The target is a DUF2283 domain-containing protein from Chloroflexota, and the binder is a nanobody.

Target sequence: MKVRYDREADILVIEWLPGGVIDHAEHTGSLIAHFTADGRLVLLEILDARRFLAQVLQAALQGEGVLT
Starting nanobody, numbered straight along the chain: QVQLQESGGGLVQAGGSLRLSCAASGSISKFYATGWYRQAPGKEREFVAGIYWFGITYYADSVKGRFTISRDNAKNTVYLQMNSLKPEDTAVYYCAVIRRPSGYFSLGDPEDYDYWGQGTQVTVSS

A model of the two together, with the target as the first chain:
């Protein structure tokens, strides 16, 4: 698994299956997921990544995932 | 509006090489993906090669190992290096871009591309 962050676009790119062959993708909400022909996840883009990471970190620090 | 202009086509003998260029009126790095398609007389357009904004490239089986797609953001240009050309590669070559993906999409589906160039003829003689 390889993870990188594009600062200009604010997108977190997660290569879940490095070397996997992308056949198709789906853009839903703040996620773009890329799949092999048989449906395995190859790469995930998380848009608005700073907001996503801040919420994940806050939940992890509180232990029970409550953000208010 | 985006305008795409291909160049670099021409006549070449089998075994030869050509490099196609696709220049864009906007920043090429702002497009989600850029692809090359080709269409021979009497045939449908077929996918040749594509490059995502995150740098991963994809090729049709018929051109793997012979063609290379690349991007030069400073020159706002995408290239297709075509080596070991065959008469079967004879076609009009089009560049196309996906500006903003929505829902289900694929680089291999021409309906998922938002803008197309005018095309450049490549002719490979035996």
């Amino acid at each position: 698994m390889k993870v990188r962050y594009d600062r200009e676009a604010d997108i977190l790119v997660i290569e879940w299956l490095p070397g996997g062959v992308i056949d198709h993708a789906e853009h839903t909400g703040s996620l773009i997921a890329h799949f092999t022909a048989d449906g395995r996840l190859v790469l995930l883009e998380i848009l608005d990544a700073r907001r996503f990471l801040a919420q994940v970190l806050q939940a992890a620090l509180q232990g029970e995932g409550v953000l208010t | 509006q985006v305008q795409l202009q291909e160049s670099g086509g021409g006549l070449v003998q089998a075994g030869g090489s050509l490099r196609l260029s696709c220049a864009a009126s906007g920043s090429i790095s702002k497009f989600y993906a850029t692809g090359w398609y080709r269409q021979a007389p009497g045939k449908e357009r077929e996918f040749v090669a594509g490059i995502y904004w995150f740098g991963i490239t994809y090729y049709a089986d018929s051109v793997k190992g012979r063609f290379t797609i690349s991007r030069d953001n400073a020159k706002n240009t995408v290239y297709l290096q075509m080596n070991s050309l065959k008469p079967e590669d004879t076609a009009v070559y089009y560049c196309a871009v996906i500006r903003r993906p929505s829902g289900y999409f694929s680089l291999g589906d021409p309906e998922d591309y938002d803008y197309w160039g005018q095309g450049t003829q490549v002719t490979v003689s035996s």

Every structure here is a computed model, and every verdict on binding comes from a predicted score for the interface, not from a measurement.

What happens when the starting design, our first parent, takes Y32F in CDR1, F54R in CDR2 and Y104N in CDR3 together? The triple mutant far underperforms the parent in silico. In the parent, Y32 packs against target residues I32, H34 and E45 and hydrogen-bonds to H34 and E45. F54 lies over H34, L43 and E45 while its backbone bonds to R4, and Y104 rests on H24. The model of the variant gives no trustworthy placement for any of the three new residues. One plausible reason is that the changes remove two aromatic rings and a hydroxyl from the contact surface at once, but the trial cannot say which loss matters most. The parent stays.

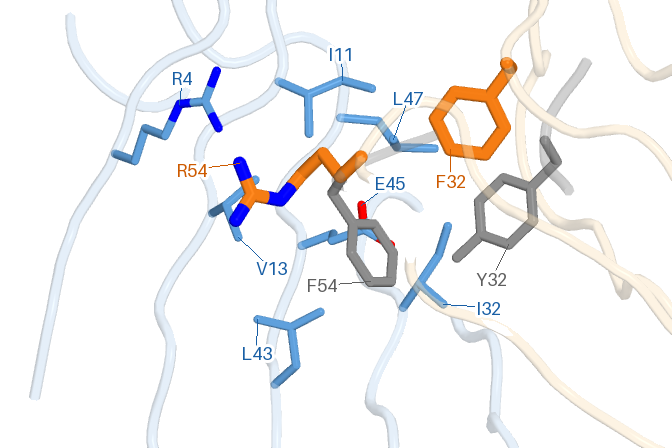
Close-up of Y32F and F54R, with the old side chains gray, the new ones orange and the target's residues, including R4, I32, L43 and E45, blue. Only one of the repeated predictions is pictured each time, with dashes for its possible hydrogen bonds; some don't hold up in repeat predictions, and the text doesn't count them.

Can the tip of CDR3 carry charge, with G103E and Y104R made together? This pair performs about level with the parent in silico. G103 pairs with H27 of the target backbone to backbone, and E103 keeps that bond, which doesn't depend on the side chain. Y104 gives up its packing on H24, while R104 forms a salt bridge with the target's E26. The neighboring P101 loses its backbone hydrogen bond to H27. A likely reading is that the new attraction between opposite charges roughly pays for the lost contacts. With no gain, the parent is kept.

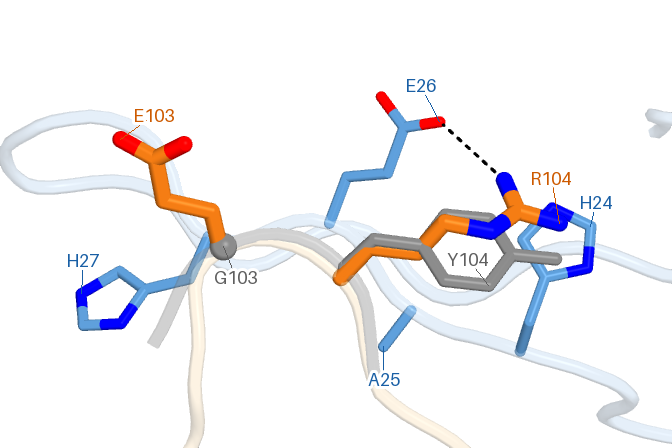
Close-up of G103E and Y104R beside target residues H24, A25, E26 and H27.

Does a slightly larger polar residue help at the edge of CDR3, as in S102N? Alone, this mutation underperforms the parent in silico. S102 only grazes the target's H27, and N102 has no lasting contact with the target at all. So little contact is at stake that the structure accounts for the drop only weakly. The parent is unchanged.

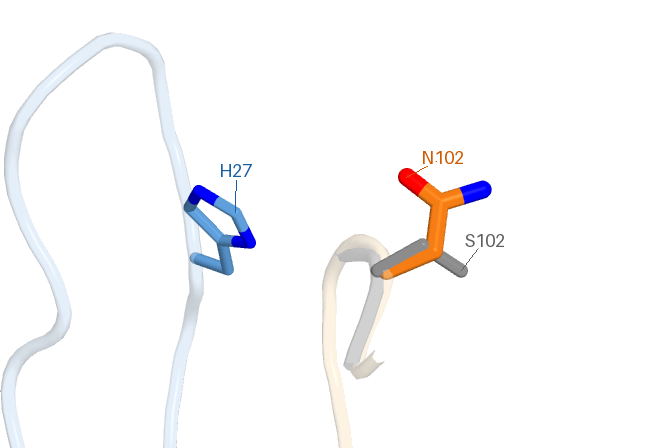
Close-up of S102N near target residue H27.

What if CDR3 turns acidic, with R99E, G103D and Y104D? The combination far underperforms the parent in silico. R99 has no steady contact with the target to begin with, whereas G103 holds H27 through its backbone and Y104 packs on H24. None of the three acidic replacements is placed with confidence. This stretch of CDR3 lies close to the target's E26, so added negative charge may be repelled there, though the trial doesn't separate the three mutations. The parent carries on.

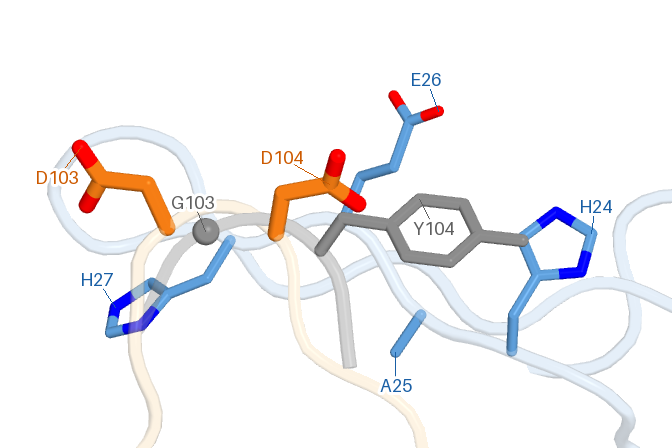
Close-up of G103D and Y104D beside target residues H24, A25, E26 and H27.

Could CDR3 trade its two neighboring aromatics for Y104I and F105Y? The double mutant far underperforms the parent in silico. Y104 packs on H24. F105 is more deeply engaged: its backbone pairs with the backbone of A25, and its ring packs on A25, I32 and H34. Neither I104 nor Y105 settles into a reliable modelled position. F105Y adds a polar hydroxyl to a ring resting partly on greasy residues, which may be unwelcome, but Y104I could equally be to blame. The parent holds its place.

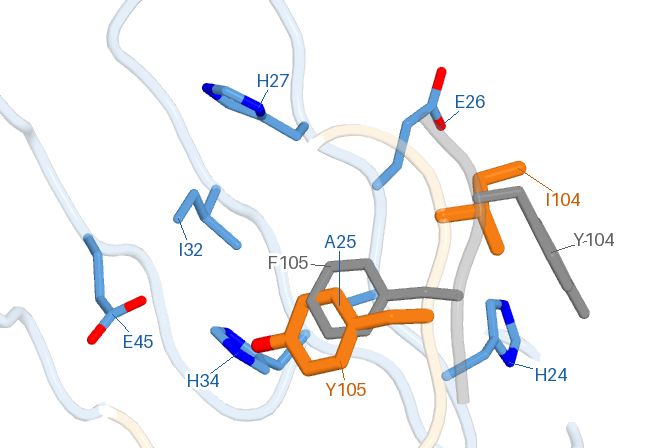
Close-up of Y104I and F105Y, with target residues including H24, A25, I32 and H34.

How does CDR2 respond to a broad rewrite, W53R, I56W and Y58G? The triple mutant outperforms the parent in silico and becomes the new parent. W53 packs on D6, I11, V13 and E45 and hydrogen-bonds to E45; R53 keeps only I11 as a packing partner but forms a salt bridge with E45. I56 hardly meets E15 and L43, while W56 spreads over E15, I22, V42 and L43. Y58 loses its contact with V21 on becoming glycine. Elsewhere, F54 gains V13 and I22, and Y32 lets go of E45. The large new surface under W56 and the charge pairing at R53 probably both contribute, but their shares can't be divided.

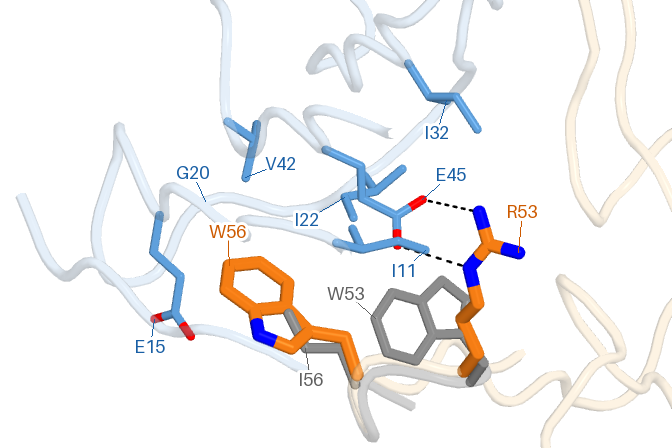
Close-up of W53R and I56W, with target residues including I11, E15, I22, V42 and E45.

With that parent, can Y52I in CDR2 and F105Y in CDR3 be accommodated? Together they far underperform the parent in silico. Y52 packs on the target's I22, and F105 packs on A25, E26 and I32 while its backbone pairs with A25. Both replacements lack a dependable modelled pose. Isoleucine is greasy enough to sit near I22, but it has no aromatic ring, and that may matter; the tyrosine at 105 is an equally open suspect. Neither mutation is carried forward.

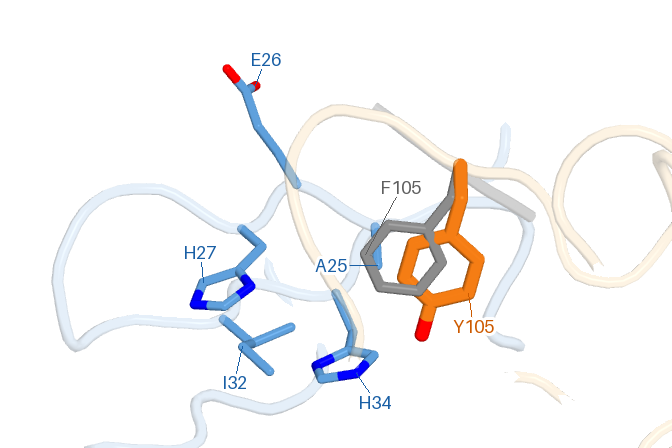
Close-up of F105Y laid onto the earlier design's pose, near target residues A25, E26, H27, I32 and H34.

Does S102N look any different now that CDR2 has been rebuilt? In this setting it performs about the same as the parent in silico. Both S102 and N102 merely brush H27, so there is little contact to win or lose. The same mutation underperformed on the starting design, which shows that a verdict can depend on the background. The parent keeps its serine.

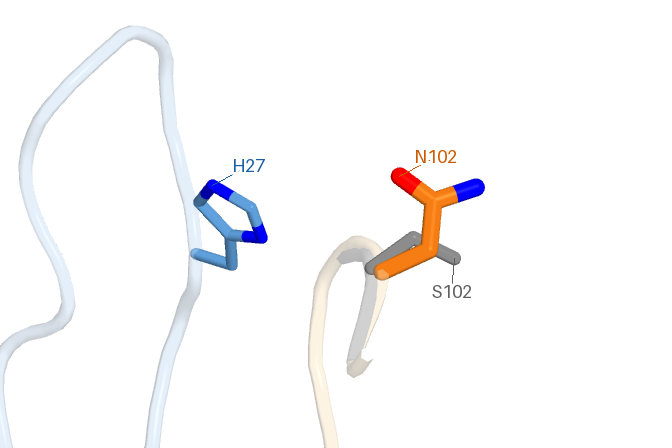
Close-up of S102N in the rebuilt design, near target residue H27.

What does CDR1 gain or lose when its tyrosine shrinks to valine, Y32V? This single mutation outperforms the parent in silico and is carried forward. On paper it looks like a sacrifice. Y32 packs on I32 and H34 and hydrogen-bonds to H34, while V32 only just reaches I32. Around it, Y52 now packs on H34 and P101 on H27, but W56 drops E15, V42 and L43 and picks up V21. Perhaps the smaller side chain leaves room for its neighbors to settle better, but the contacts alone don't explain the gain.

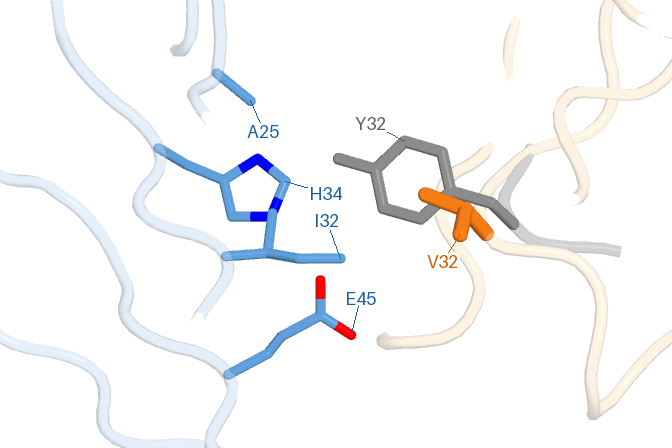
Close-up of Y32V, with target residues A25, I32, H34 and E45.

Can histidine stand in for phenylalanine in the middle of CDR2, as F54H? It performs about level with the parent in silico. F54 packs on V13, I22, H34, L43 and E45, with its backbone bonded to R4. H54 keeps that backbone bond and most of the packing, gives up I22 and adds a hydrogen bond to H34. Both side chains are aromatic rings, which probably helps the swap break even. F54 remains in the parent.

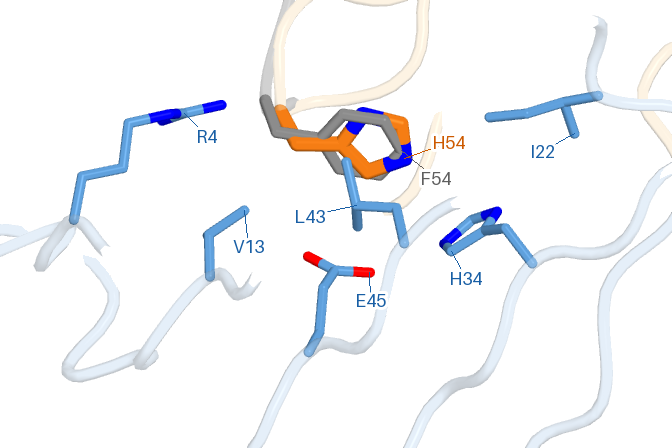
Close-up of F54H, with target residues R4, V13, I22, H34, L43 and E45.

What about tyrosine at the same site, with F54Y joined by G103E in CDR3? The pair outperforms the parent in silico, so both mutations move into the new parent. Y54 gives up the backbone bond to R4 and the packing on I22, H34 and L43. In return it packs on D6, I11, V13 and E45 and hydrogen-bonds to D6. E103 preserves the backbone pairing with H27. W56 regains E15, V42 and L43, although S29 loses a hydrogen bond to E8 and R53 its packing on I11. The tyrosine's hydroxyl, a polar group near an acidic residue, is a reasonable source of the benefit, but G103E came along and its share is unknown.

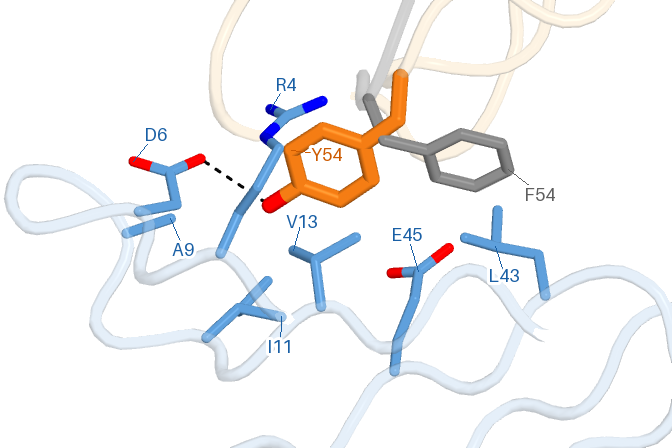
Close-up of F54Y, with target residues including R4, D6, I11, V13 and E45.

Do three new side chains, Y52D and Y54K in CDR2 and Y104W in CDR3, suit this parent? They far underperform it in silico. Y52 packs on I22 and H34, Y54 covers D6, I11, V13 and E45 and bonds to D6, and Y104 packs on H24. The model can't place any of the replacements with confidence. Two aromatic rings vanish from CDR2 at once, which may cost more than the new charges return, although W104 could also play a part. The parent stands.

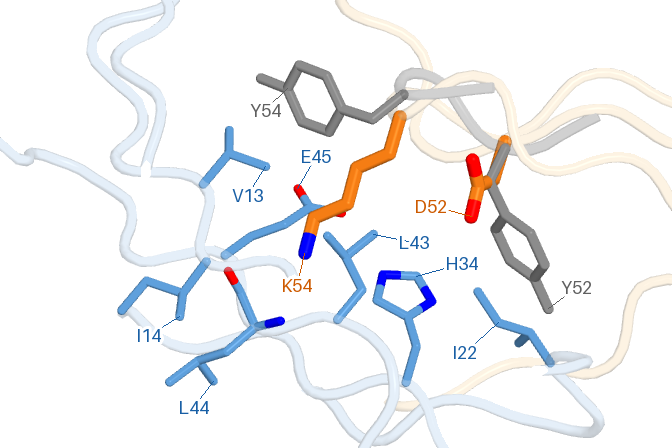
Close-up of Y52D and Y54K laid onto the earlier design's pose, with target residues including V13, I22, H34, L43 and E45.

How much rests on the arginine at 53, tested alone by R53S? The mutation far underperforms the parent in silico. R53 forms a salt bridge with the target's E45, while S53 scarcely meets that residue. The neighbor shifts too: Y54 leaves D6 and I11, and instead bonds to H34, packs on I22 and links its backbone to R4. The simplest inference is that a short, uncharged side chain can't replace the charge pairing with E45. The parent keeps R53.

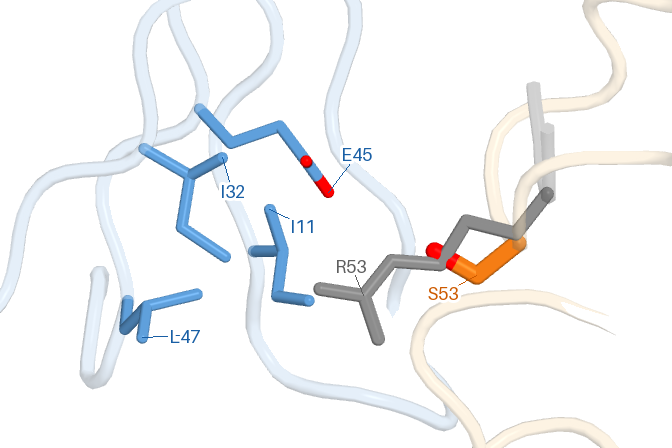
Close-up of R53S, with target residues I11, I32, E45 and L47.

Is a smaller greasy residue enough in CDR2, with W56L, while Y104F removes a hydroxyl in CDR3? This pair far underperforms the parent in silico. W56 packs on E15, I22, V42 and L43, and its side chain hydrogen-bonds to the backbone of G20; L56 keeps only I22. At 104, packing moves from H24 to E26. Leucine is too small to cover what tryptophan covers, which probably accounts for much of the loss, but Y104F isn't cleared. Neither mutation is kept.

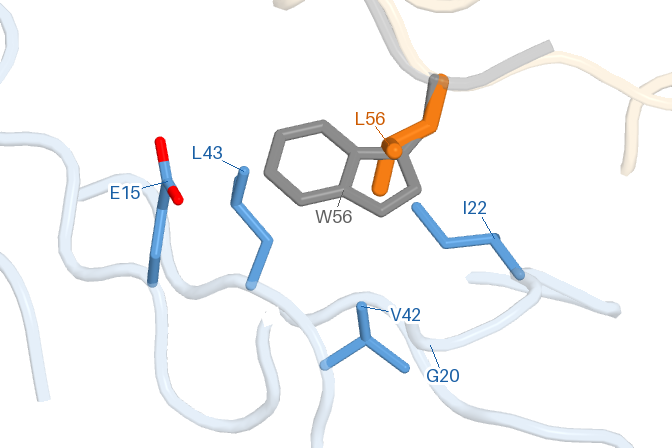
Close-up of W56L, with target residues E15, G20, I22, V42 and L43.

What follows from Y52V in CDR2 with Y104E and F105R in CDR3? The trio far underperforms the parent in silico. Y52 packs on I22 and H34, Y104 on H24, and F105 on A25 and I32, with its backbone paired to A25. No replacement gets a confident position. Putting a charged arginine where a ring meets A25 and I32 is a likely problem, but three changes at once leave the blame shared. The parent is retained.

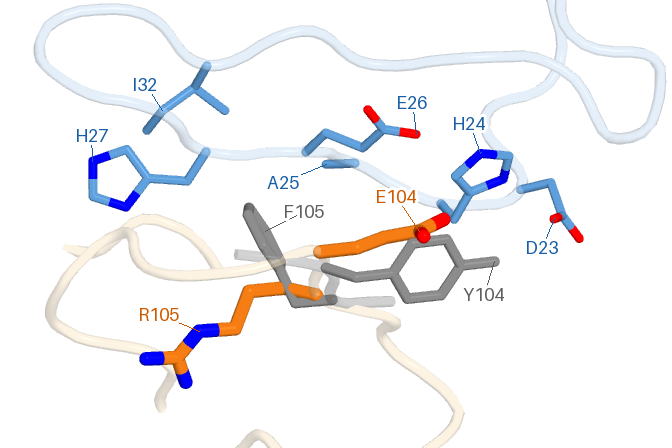
Close-up of Y104E and F105R laid onto the earlier design's pose, with target residues including H24, A25, E26 and I32.

Finally, what if three positions return to their original residues, R53W, Y54F and E103G? The reverted design underperforms the parent in silico. W53 packs on D6, I11, V13 and E45 and hydrogen-bonds to E45, more contacts than R53 makes, but the salt bridge is gone. F54 regains its backbone bond to R4 and packs on I22, H34, L43 and E45, yet loses the bond to D6. G103 keeps its pairing with H27, and W56 trades E15, V42 and L43 for V21. Losing the charge pairing and the tyrosine hydroxyl may outweigh the extra packing, though the three reversions aren't separated.

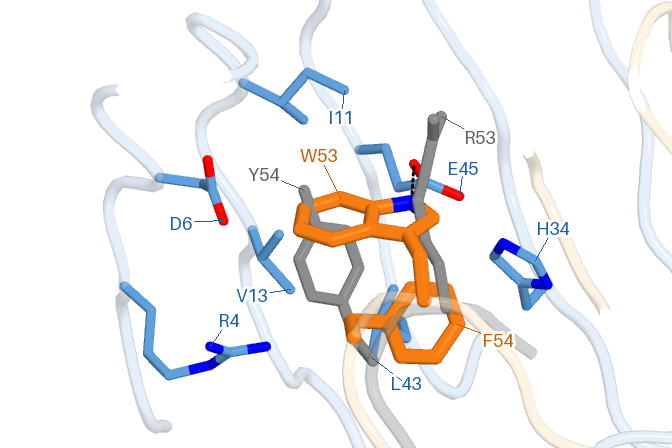
Close-up of R53W and Y54F, with target residues including R4, D6, I11, V13 and E45.

The best design is therefore the parent from the F54Y + G103E trial. It carries Y32V, W53R, F54Y, I56W, Y58G and G103E, and it far outperforms the starting design in silico.

Final sequence: QVQLQESGGGLVQAGGSLRLSCAASGSISKFVATGWYRQAPGKEREFVAGIYRYGWTGYADSVKGRFTISRDNAKNTVYLQMNSLKPEDTAVYYCAVIRRPSEYFSLGDPEDYDYWGQGTQVTVSS

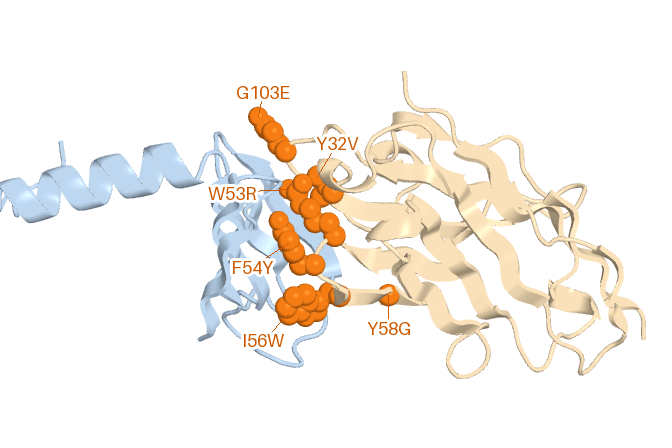
The whole final complex, with the target pale blue, the binder pale orange and the side chains that differ from the start shown as orange spheres.

What does this target want from a binder? The predictions favor a CDR2 that does most of the side-chain work. Position 53 wants a positive charge to meet E45; serine there is the clearest single failure. Position 54 wants an aromatic ring, with tyrosine apparently best because it can also reach D6, and the trials that put lysine or arginine there fare badly, always in company. Position 56 favors a broad tryptophan over E15, I22, V42 and L43. Tyrosine at 52 is worth keeping, since isoleucine, valine and aspartate all appear in failed combinations.

In CDR3, the backbone pairings with A25 and H27 are worth protecting. Position 105 seems to want phenylalanine against A25 and I32, and position 103 accepts glycine or glutamate. At 104, tyrosine on H24 is the safe choice; arginine facing E26 is the only replacement that held level, and it was tested alongside G103E. Acidic residues at 104 are best avoided near E26, though they too were never tried alone. In CDR1, a small valine at 32 is favored over tyrosine, a reminder that more contacts don't always mean a better predicted binder.